# Substitutions in a nanobody modelled against ferrous iron transport protein A

Target, ferrous iron transport protein A from unclassified Cyanobacteriota: MVSVALPPEQQDIDRPLSHCKPGDRVTITRLSSPYVASMATRLGLVEGCTVTCQAVVPSGPVVVRRGGMELAIGRAYAAEIMVKKTHSAMEALV

Starting nanobody, numbered sequentially along the chain: QVQLQESGGGLVQAGGSLRLSCAASGSTSGIDSMGWYRQAPGKEREFVATITRGGTTVYADSVKGRFTISRDNAKNTVYLQMNSLKPEDTAVYYCAVVKRLRGFPNFGRYYWGQGTQVTVSS

The predicted pose of the binder on its target:
Amino acid sequence: MVSVALPPEQQDIDRPLSHCKPGDRVTITRLSSPYVASMATRLGLVEGCTVTCQAVVPSGPVVVRRGGMELAIGRAYAAEIMVKKTHSAMEALV
Amino acid sequence: QVQLQESGGGLVQAGGSLRLSCAASGSTSGIDSMGWYRQAPGKEREFVATITRGGTTVYADSVKGRFTISRDNAKNTVYLQMNSLKPEDTAVYYCAVVKRLRGFPNFGRYYWGQGTQVTVSS
């Protein structure tokens, strides 16, 4: 008898924003460098903020939507913005 | 404020060609990359091609060898030459530009056009 229930969220590990795919909703968990943190904060991209990944240019910038504004973020900087994805509540079984 | 106007869409037979154009107007200083995306019904908007101010191009794997992006910096216009069209290329094609944010290196503001329909019949 093989259960069809999905395991609890398997990844509670932060991932770089640069690894997101279009359509993903993600929450910023950490801003890795003081330089990126200063700039991102002035643009309203703070820890706890949720953004939607709108587009990803291969080997190029990541485009996110936040508060009605769409921002292109250079890949190197996107790699220093740590996020986690929103997972289905049905997948939160112990 | 940047306005984008796409043109050149239409109905074409499989194997045919179309050339899309998109002109940027309004506050066009600081435009960096220009590009094309497409969206078929019920699907997410997907990257097609982009070209930087310096002429560096990137293409989605699904269009490499068939599509060519180019730009005219003096006219703030980007073009997409689409050859060997297939029914799966059917979509609304959106122009997009990235405008530099003053004081924020490697951050930009993204603007989209309203889209032009491309339909490829078999």

All structures described here, and every gain, loss or lack of change in binding, were computed rather than measured.

## Design 1: Gly108→Arg

The starting nanobody served as the parent sequence, meaning the best design so far. Its Gly108, in CDR3, formed a backbone hydrogen bond with Ala72 on a target strand. Gly108→Arg was predicted to weaken binding greatly. No reliable bound arrangement emerged, perhaps because such closely paired backbones left no room for a long side chain.

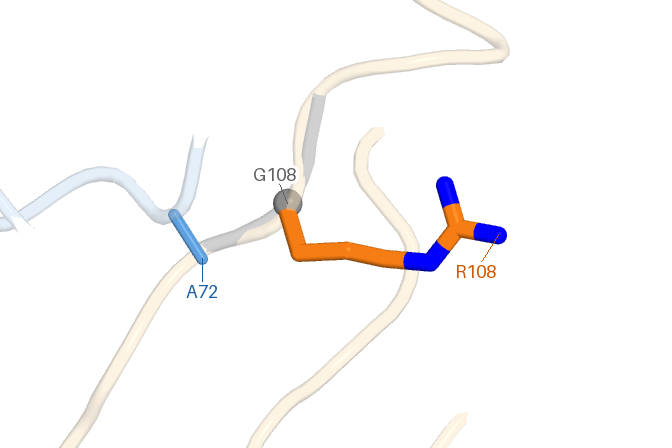
Gly108→Arg beside Ala72, with the old residue in gray, the new side chain in orange and target residues in blue. The close-ups each come from a single predicted structure, whose polar contacts are dashed; the text follows the consensus of the predictions, so the two can differ.

## Design 2: Thr50→Ala

Thr50, in CDR2, only grazed the target's Val57. Versus the parent sequence, Thr50→Ala was predicted to bind far worse. Alanine made no lasting contact with the target, but losing so faint a touch hardly explained so large an effect.

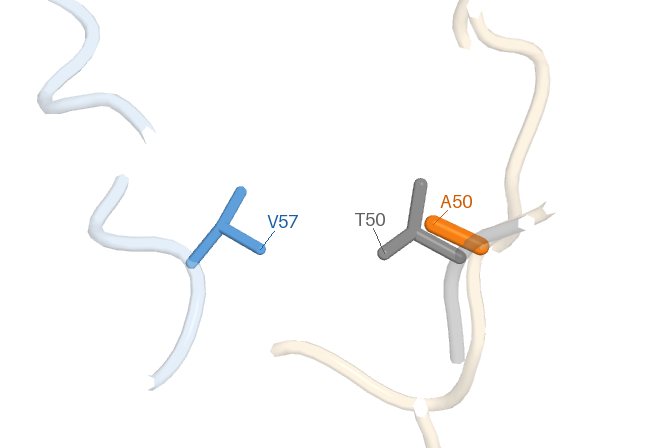
Thr50→Ala near the target's Val57.

## Design 3: Thr50→Glu

The same threonine, at the edge of target Val57, was replaced with glutamate. Judged against the parent sequence, this variant's modelled hold was looser. Glutamate did pack against Val57, but placing a charge beside a hydrophobic side chain may have cost more than the contact returned.

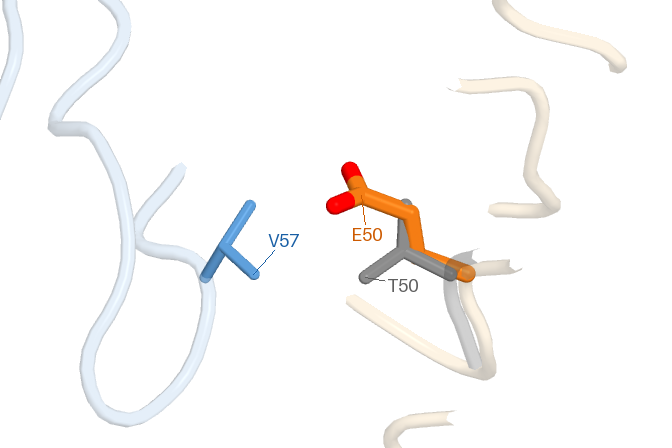
Thr50→Glu and Val57 of the target.

## Design 4: Phe104→Ser

Phe104, in CDR3, lay against the target's helical residues Met39, Arg42 and Leu43. The sequence containing Phe104→Ser was computed to bind much more loosely. Its placement on the target was uncertain. A small polar side chain probably could not replace the ring's cover of this largely hydrophobic patch.

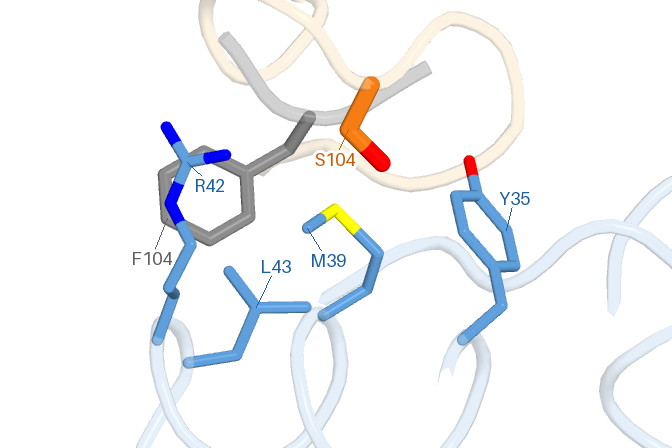
Phe104→Ser with target residues Tyr35, Met39, Arg42 and Leu43.

## Design 5: Tyr110→Leu

Tyr110, in CDR3, packed against target residues Val63, Glu70 and Ala72, and its backbone hydrogen-bonded to that of Glu70. Predicted binding was enhanced by Tyr110→Leu, which was carried forward. Leucine gave up the Ala72 contact but kept the others. A smaller aliphatic group may have fitted the strand surface more comfortably.

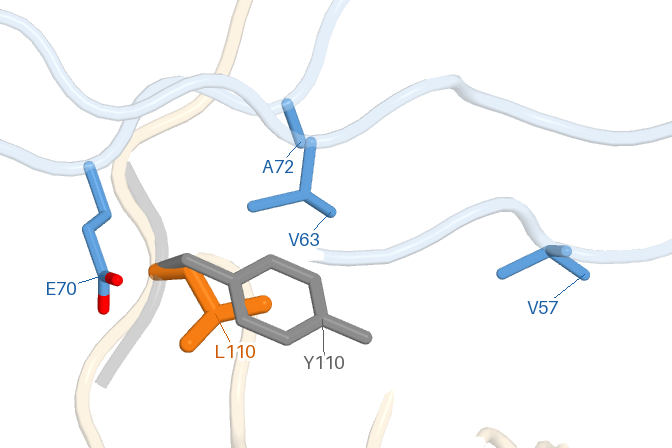
Tyr110→Leu among target residues Val57, Val63, Glu70 and Ala72.

## Design 6: Arg109→Ala

Arg109, in CDR3, rested on the target's Met69. Arg109→Ala sharply weakened predicted binding relative to the parent sequence, which now carried Leu110. Alanine merely brushed Glu70, suggesting that arginine's long hydrocarbon stem had supplied useful packing against the methionine.

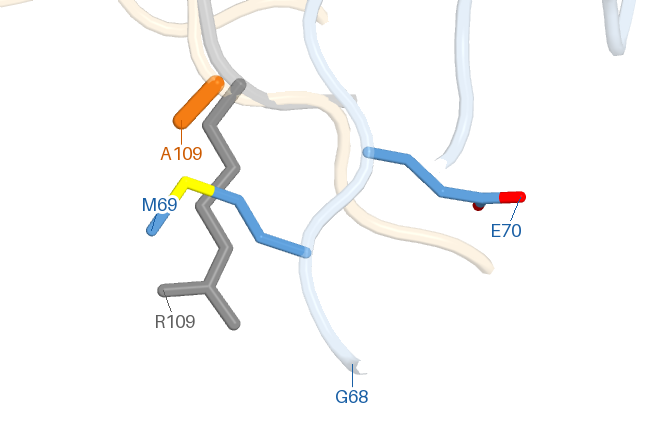
Arg109→Ala alongside target residues Gly68, Met69 and Glu70.

## Design 7: Arg109→Asn

Asparagine, polar but neutral, next replaced the arginine lying on target Met69. Versus the parent sequence, Arg109→Asn bound far worse in the model. It made only glancing contacts with Met69, Glu70 and Leu71, so polarity without arginine's reach or charge appeared insufficient.

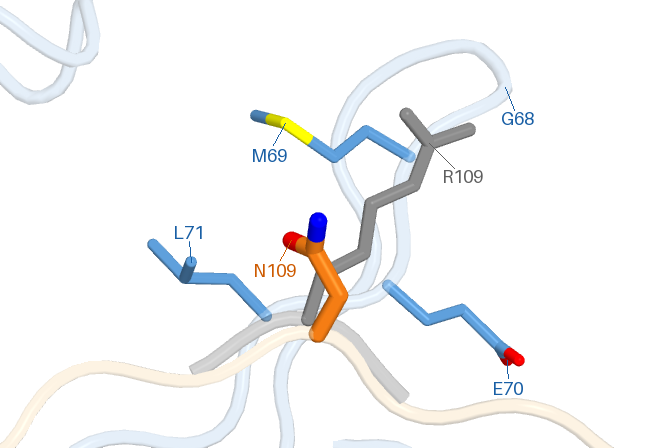
Arg109→Asn with the target segment from Gly68 to Leu71.

## Design 8: Arg109→Asp

Arg109→Asp shortened the side chain that met target Met69 and reversed its charge. The variant's expected hold was much looser than that of the parent sequence. No dependable complex was obtained. Lost packing was a plausible cause, possibly compounded by repulsion from the target's Glu70.

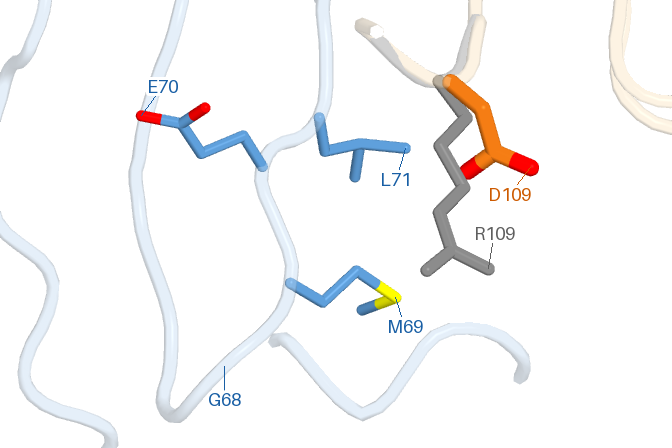
Arg109→Asp beside target residues Gly68, Met69, Glu70 and Leu71.

## Design 9: Asn106→Gly

Asn106, in CDR3, paired its backbone with the target's Gly74, and both packed against and hydrogen-bonded to Tyr77. The sequence containing Asn106→Gly was predicted to bind more tightly and became the parent sequence. The Tyr77 contacts disappeared, the Gly74 bond remained, and the binder's Pro105 gained a backbone hydrogen bond to target Tyr35. Glycine's flexibility may have let the loop settle into a better position.

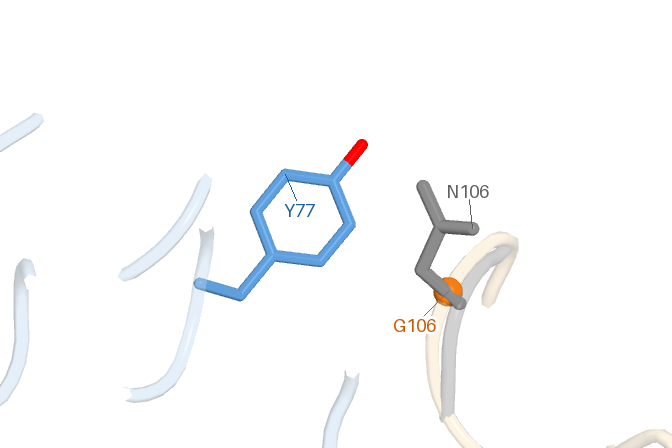
Asn106→Gly next to the target's Tyr77.

## Design 10: Gly106→Pro

The newly introduced Gly106 engaged the target through its backbone bond with Gly74. Computed binding was greatly diminished by Gly106→Pro. Proline kept that bond and packed against Tyr35, Met39 and Tyr77. However, the binder's Pro105 lost its bond to Tyr35, and its Phe107 left Tyr77 while picking up target Ala40. The rigid ring probably distorted the loop, outweighing the added contacts.

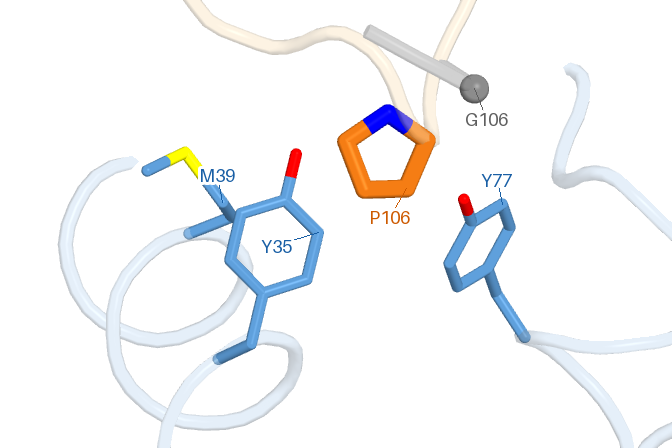
Gly106→Pro with target residues Tyr35, Met39 and Tyr77.

## Design 11: Phe104→Ser

Phe104 still covered target Met39, Arg42 and Leu43 when serine was tried again, now alongside Leu110 and Gly106. The substitution weakened predicted binding. Serine only skimmed Tyr35, Met39 and Arg42 and did not reach Leu43, consistent with a need for hydrophobic bulk here.

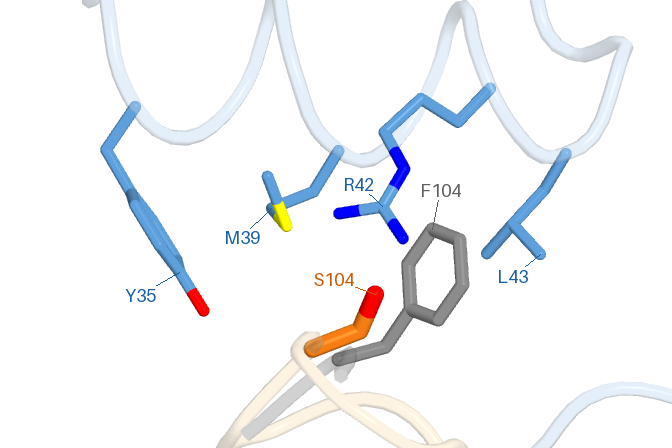
Phe104→Ser facing Tyr35, Met39, Arg42 and Leu43 of the target.

## Design 12: Gly106→Phe

Gly106, backbone-bonded to target Gly74, was given an aromatic side chain. Versus the parent sequence, Gly106→Phe was expected to bind worse. Phenylalanine retained the bond and packed against Tyr77, but the link from binder Pro105 to target Tyr35 vanished. Asparagine, proline and phenylalanine had all touched Tyr77 and all lacked that link, suggesting that a side chain here hindered the loop's preferred fit.

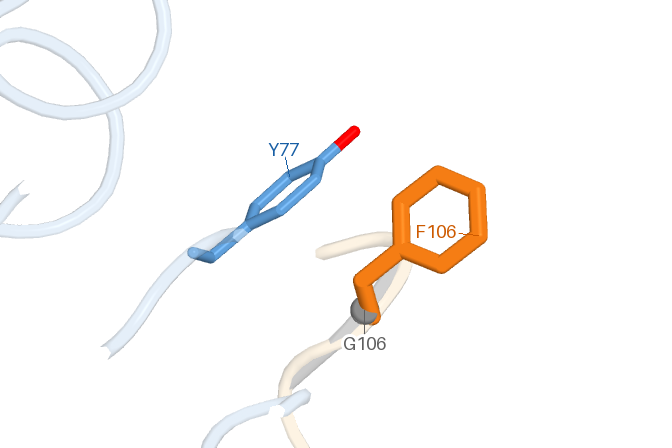
Gly106→Phe beside Tyr77 of the target.

## Design 13: Thr50→Ser

Thr50, still in marginal contact with target Val57, was changed to serine. Judged against the parent sequence, the modelled hold was neither appreciably firmer nor looser, and threonine was retained. Serine grazed Val57 in the same way. Since alanine and glutamate had fared poorly, a small hydroxyl-bearing residue may have mattered, although the target contacts did not show why.

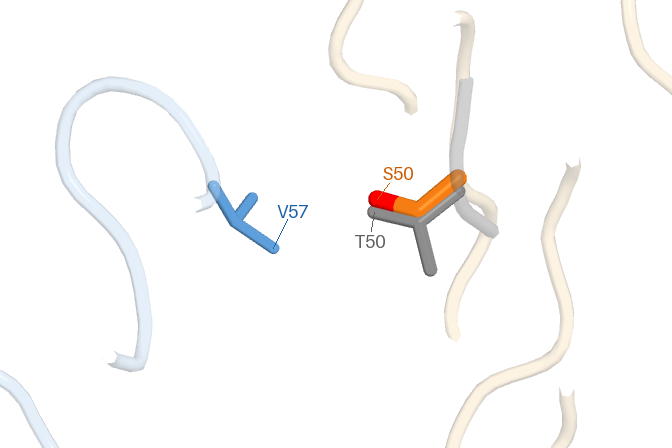
Thr50→Ser close to the target's Val57.

## Design 14: Phe104→Arg

Arginine replaced the Phe104 ring that sat on target Met39, Arg42 and Leu43. The sequence containing Phe104→Arg was predicted to bind more loosely. Arginine reached all three residues but brought its positive charge close to Arg42. Repulsion was a likely penalty, and together with the serine results this implied that the site preferred a residue both large and nonpolar.

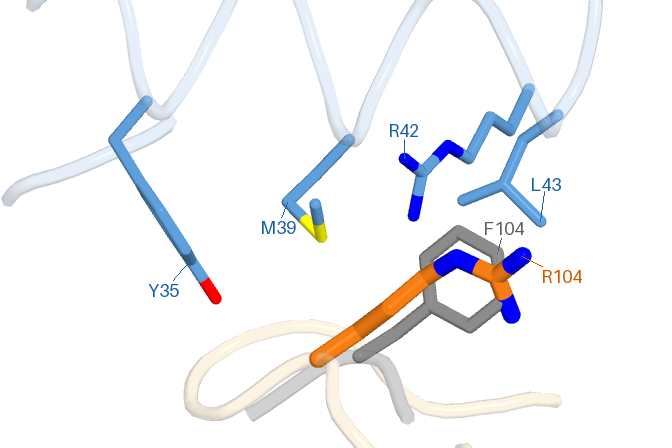
Phe104→Arg with target residues Tyr35, Met39, Arg42 and Leu43.

## Design 15: Arg109→Asn

The exchange of Arg109, packed on target Met69, for asparagine was repeated with Gly106 present. Predicted binding was again greatly diminished. Asparagine once more made only faint contact with Met69, Glu70 and Leu71, so the change elsewhere in the loop had apparently not reduced the reliance on arginine.

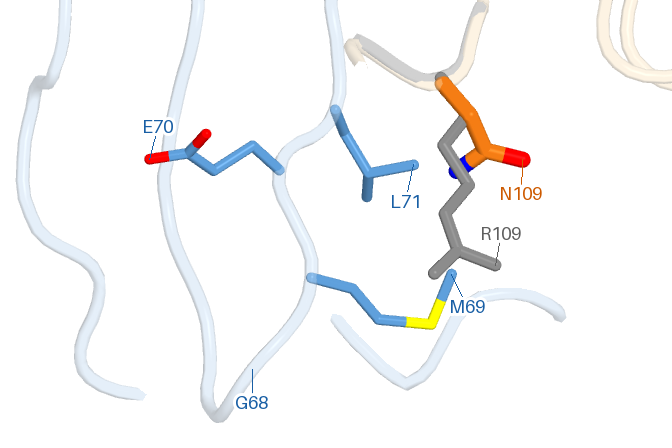
Arg109→Asn along target residues Gly68 to Leu71.

## Design 16: Val98→Ile

Val98, in CDR3, packed against the target's Ala72. Val98→Ile strengthened predicted binding and entered the parent sequence. Isoleucine met the same alanine, and its extra methylene may have filled the space more snugly. The contacts alone did not explain the gain, since binder Val58 ceased packing against target Val57, as did binder Leu110 against target Glu70.

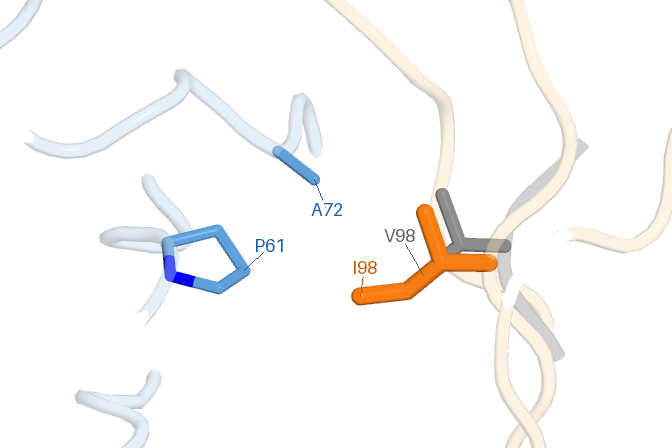
Val98→Ile near target residues Pro61 and Ala72.

## Design 17: Phe107→Met

Phe107, in CDR3, nestled among target residues Met39, Leu43, Ile73 and Tyr77. Versus the parent sequence, Phe107→Met was computed to bind worse. Methionine kept only Met39 and Tyr77, and the bond from binder Pro105 to target Tyr35 was lost. The slimmer chain probably filled this hydrophobic site less completely than the ring.

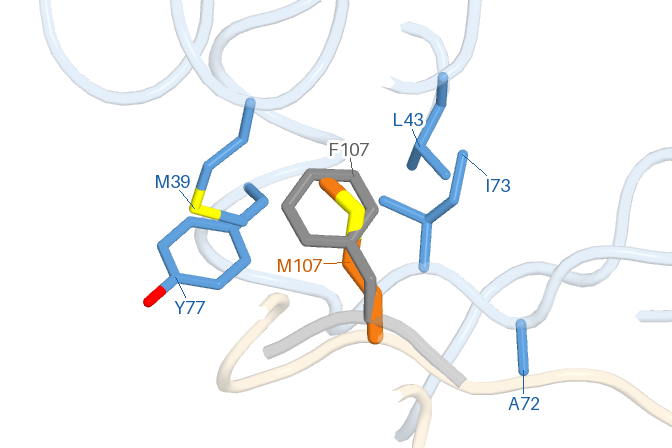
Phe107→Met among target residues Met39, Leu43, Ala72, Ile73 and Tyr77.

## The resulting sequence

Design 16, combining Tyr110→Leu, Asn106→Gly and Val98→Ile, was the best overall. It was predicted to bind far better than the starting nanobody, and its interface was modelled with confidence.

Final sequence: QVQLQESGGGLVQAGGSLRLSCAASGSTSGIDSMGWYRQAPGKEREFVATITRGGTTVYADSVKGRFTISRDNAKNTVYLQMNSLKPEDTAVYYCAVIKRLRGFPGFGRLYWGQGTQVTVSS

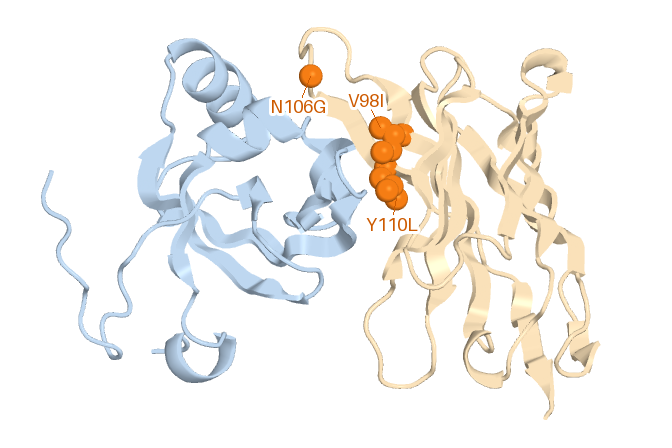
The final complex, with the target in pale blue, the binder in pale orange and the side chains that differ from the start as orange spheres.

## What the predictions favored

CDR3 carried most of the interface. On the target's helical surface, the predictions favored large aromatic side chains: binder Phe104 over Met39, Arg42 and Leu43, and binder Phe107 among Met39, Leu43, Ile73 and Tyr77. Serine at 104, a positive charge there beside Arg42, and methionine at 107 were all disfavored.

Backbone hydrogen bonds joined binder positions 106, 108 and 110 to target Gly74, Ala72 and Glu70, respectively. Glycine was preferred at 106, especially over proline, and at 108 over arginine, the only alternative tried. Position 109 favored arginine lying on target Met69 over short neutral or acidic residues. Branched aliphatic side chains suited the strand surface, with binder Ile98 against Ala72 and binder Leu110 against Val63.

Outside CDR3, position 50 favored threonine or serine over alanine or glutamate. Binder Tyr37, Phe47 and Val58 covered target Ala55, Val57 and Pro58, and binder Trp112 engaged Glu70, but these positions were not varied. Overall, the predictions favored preserving the backbone pairing and the two aromatic rings, and avoiding bulk or rigidity at position 106 even when it added contacts.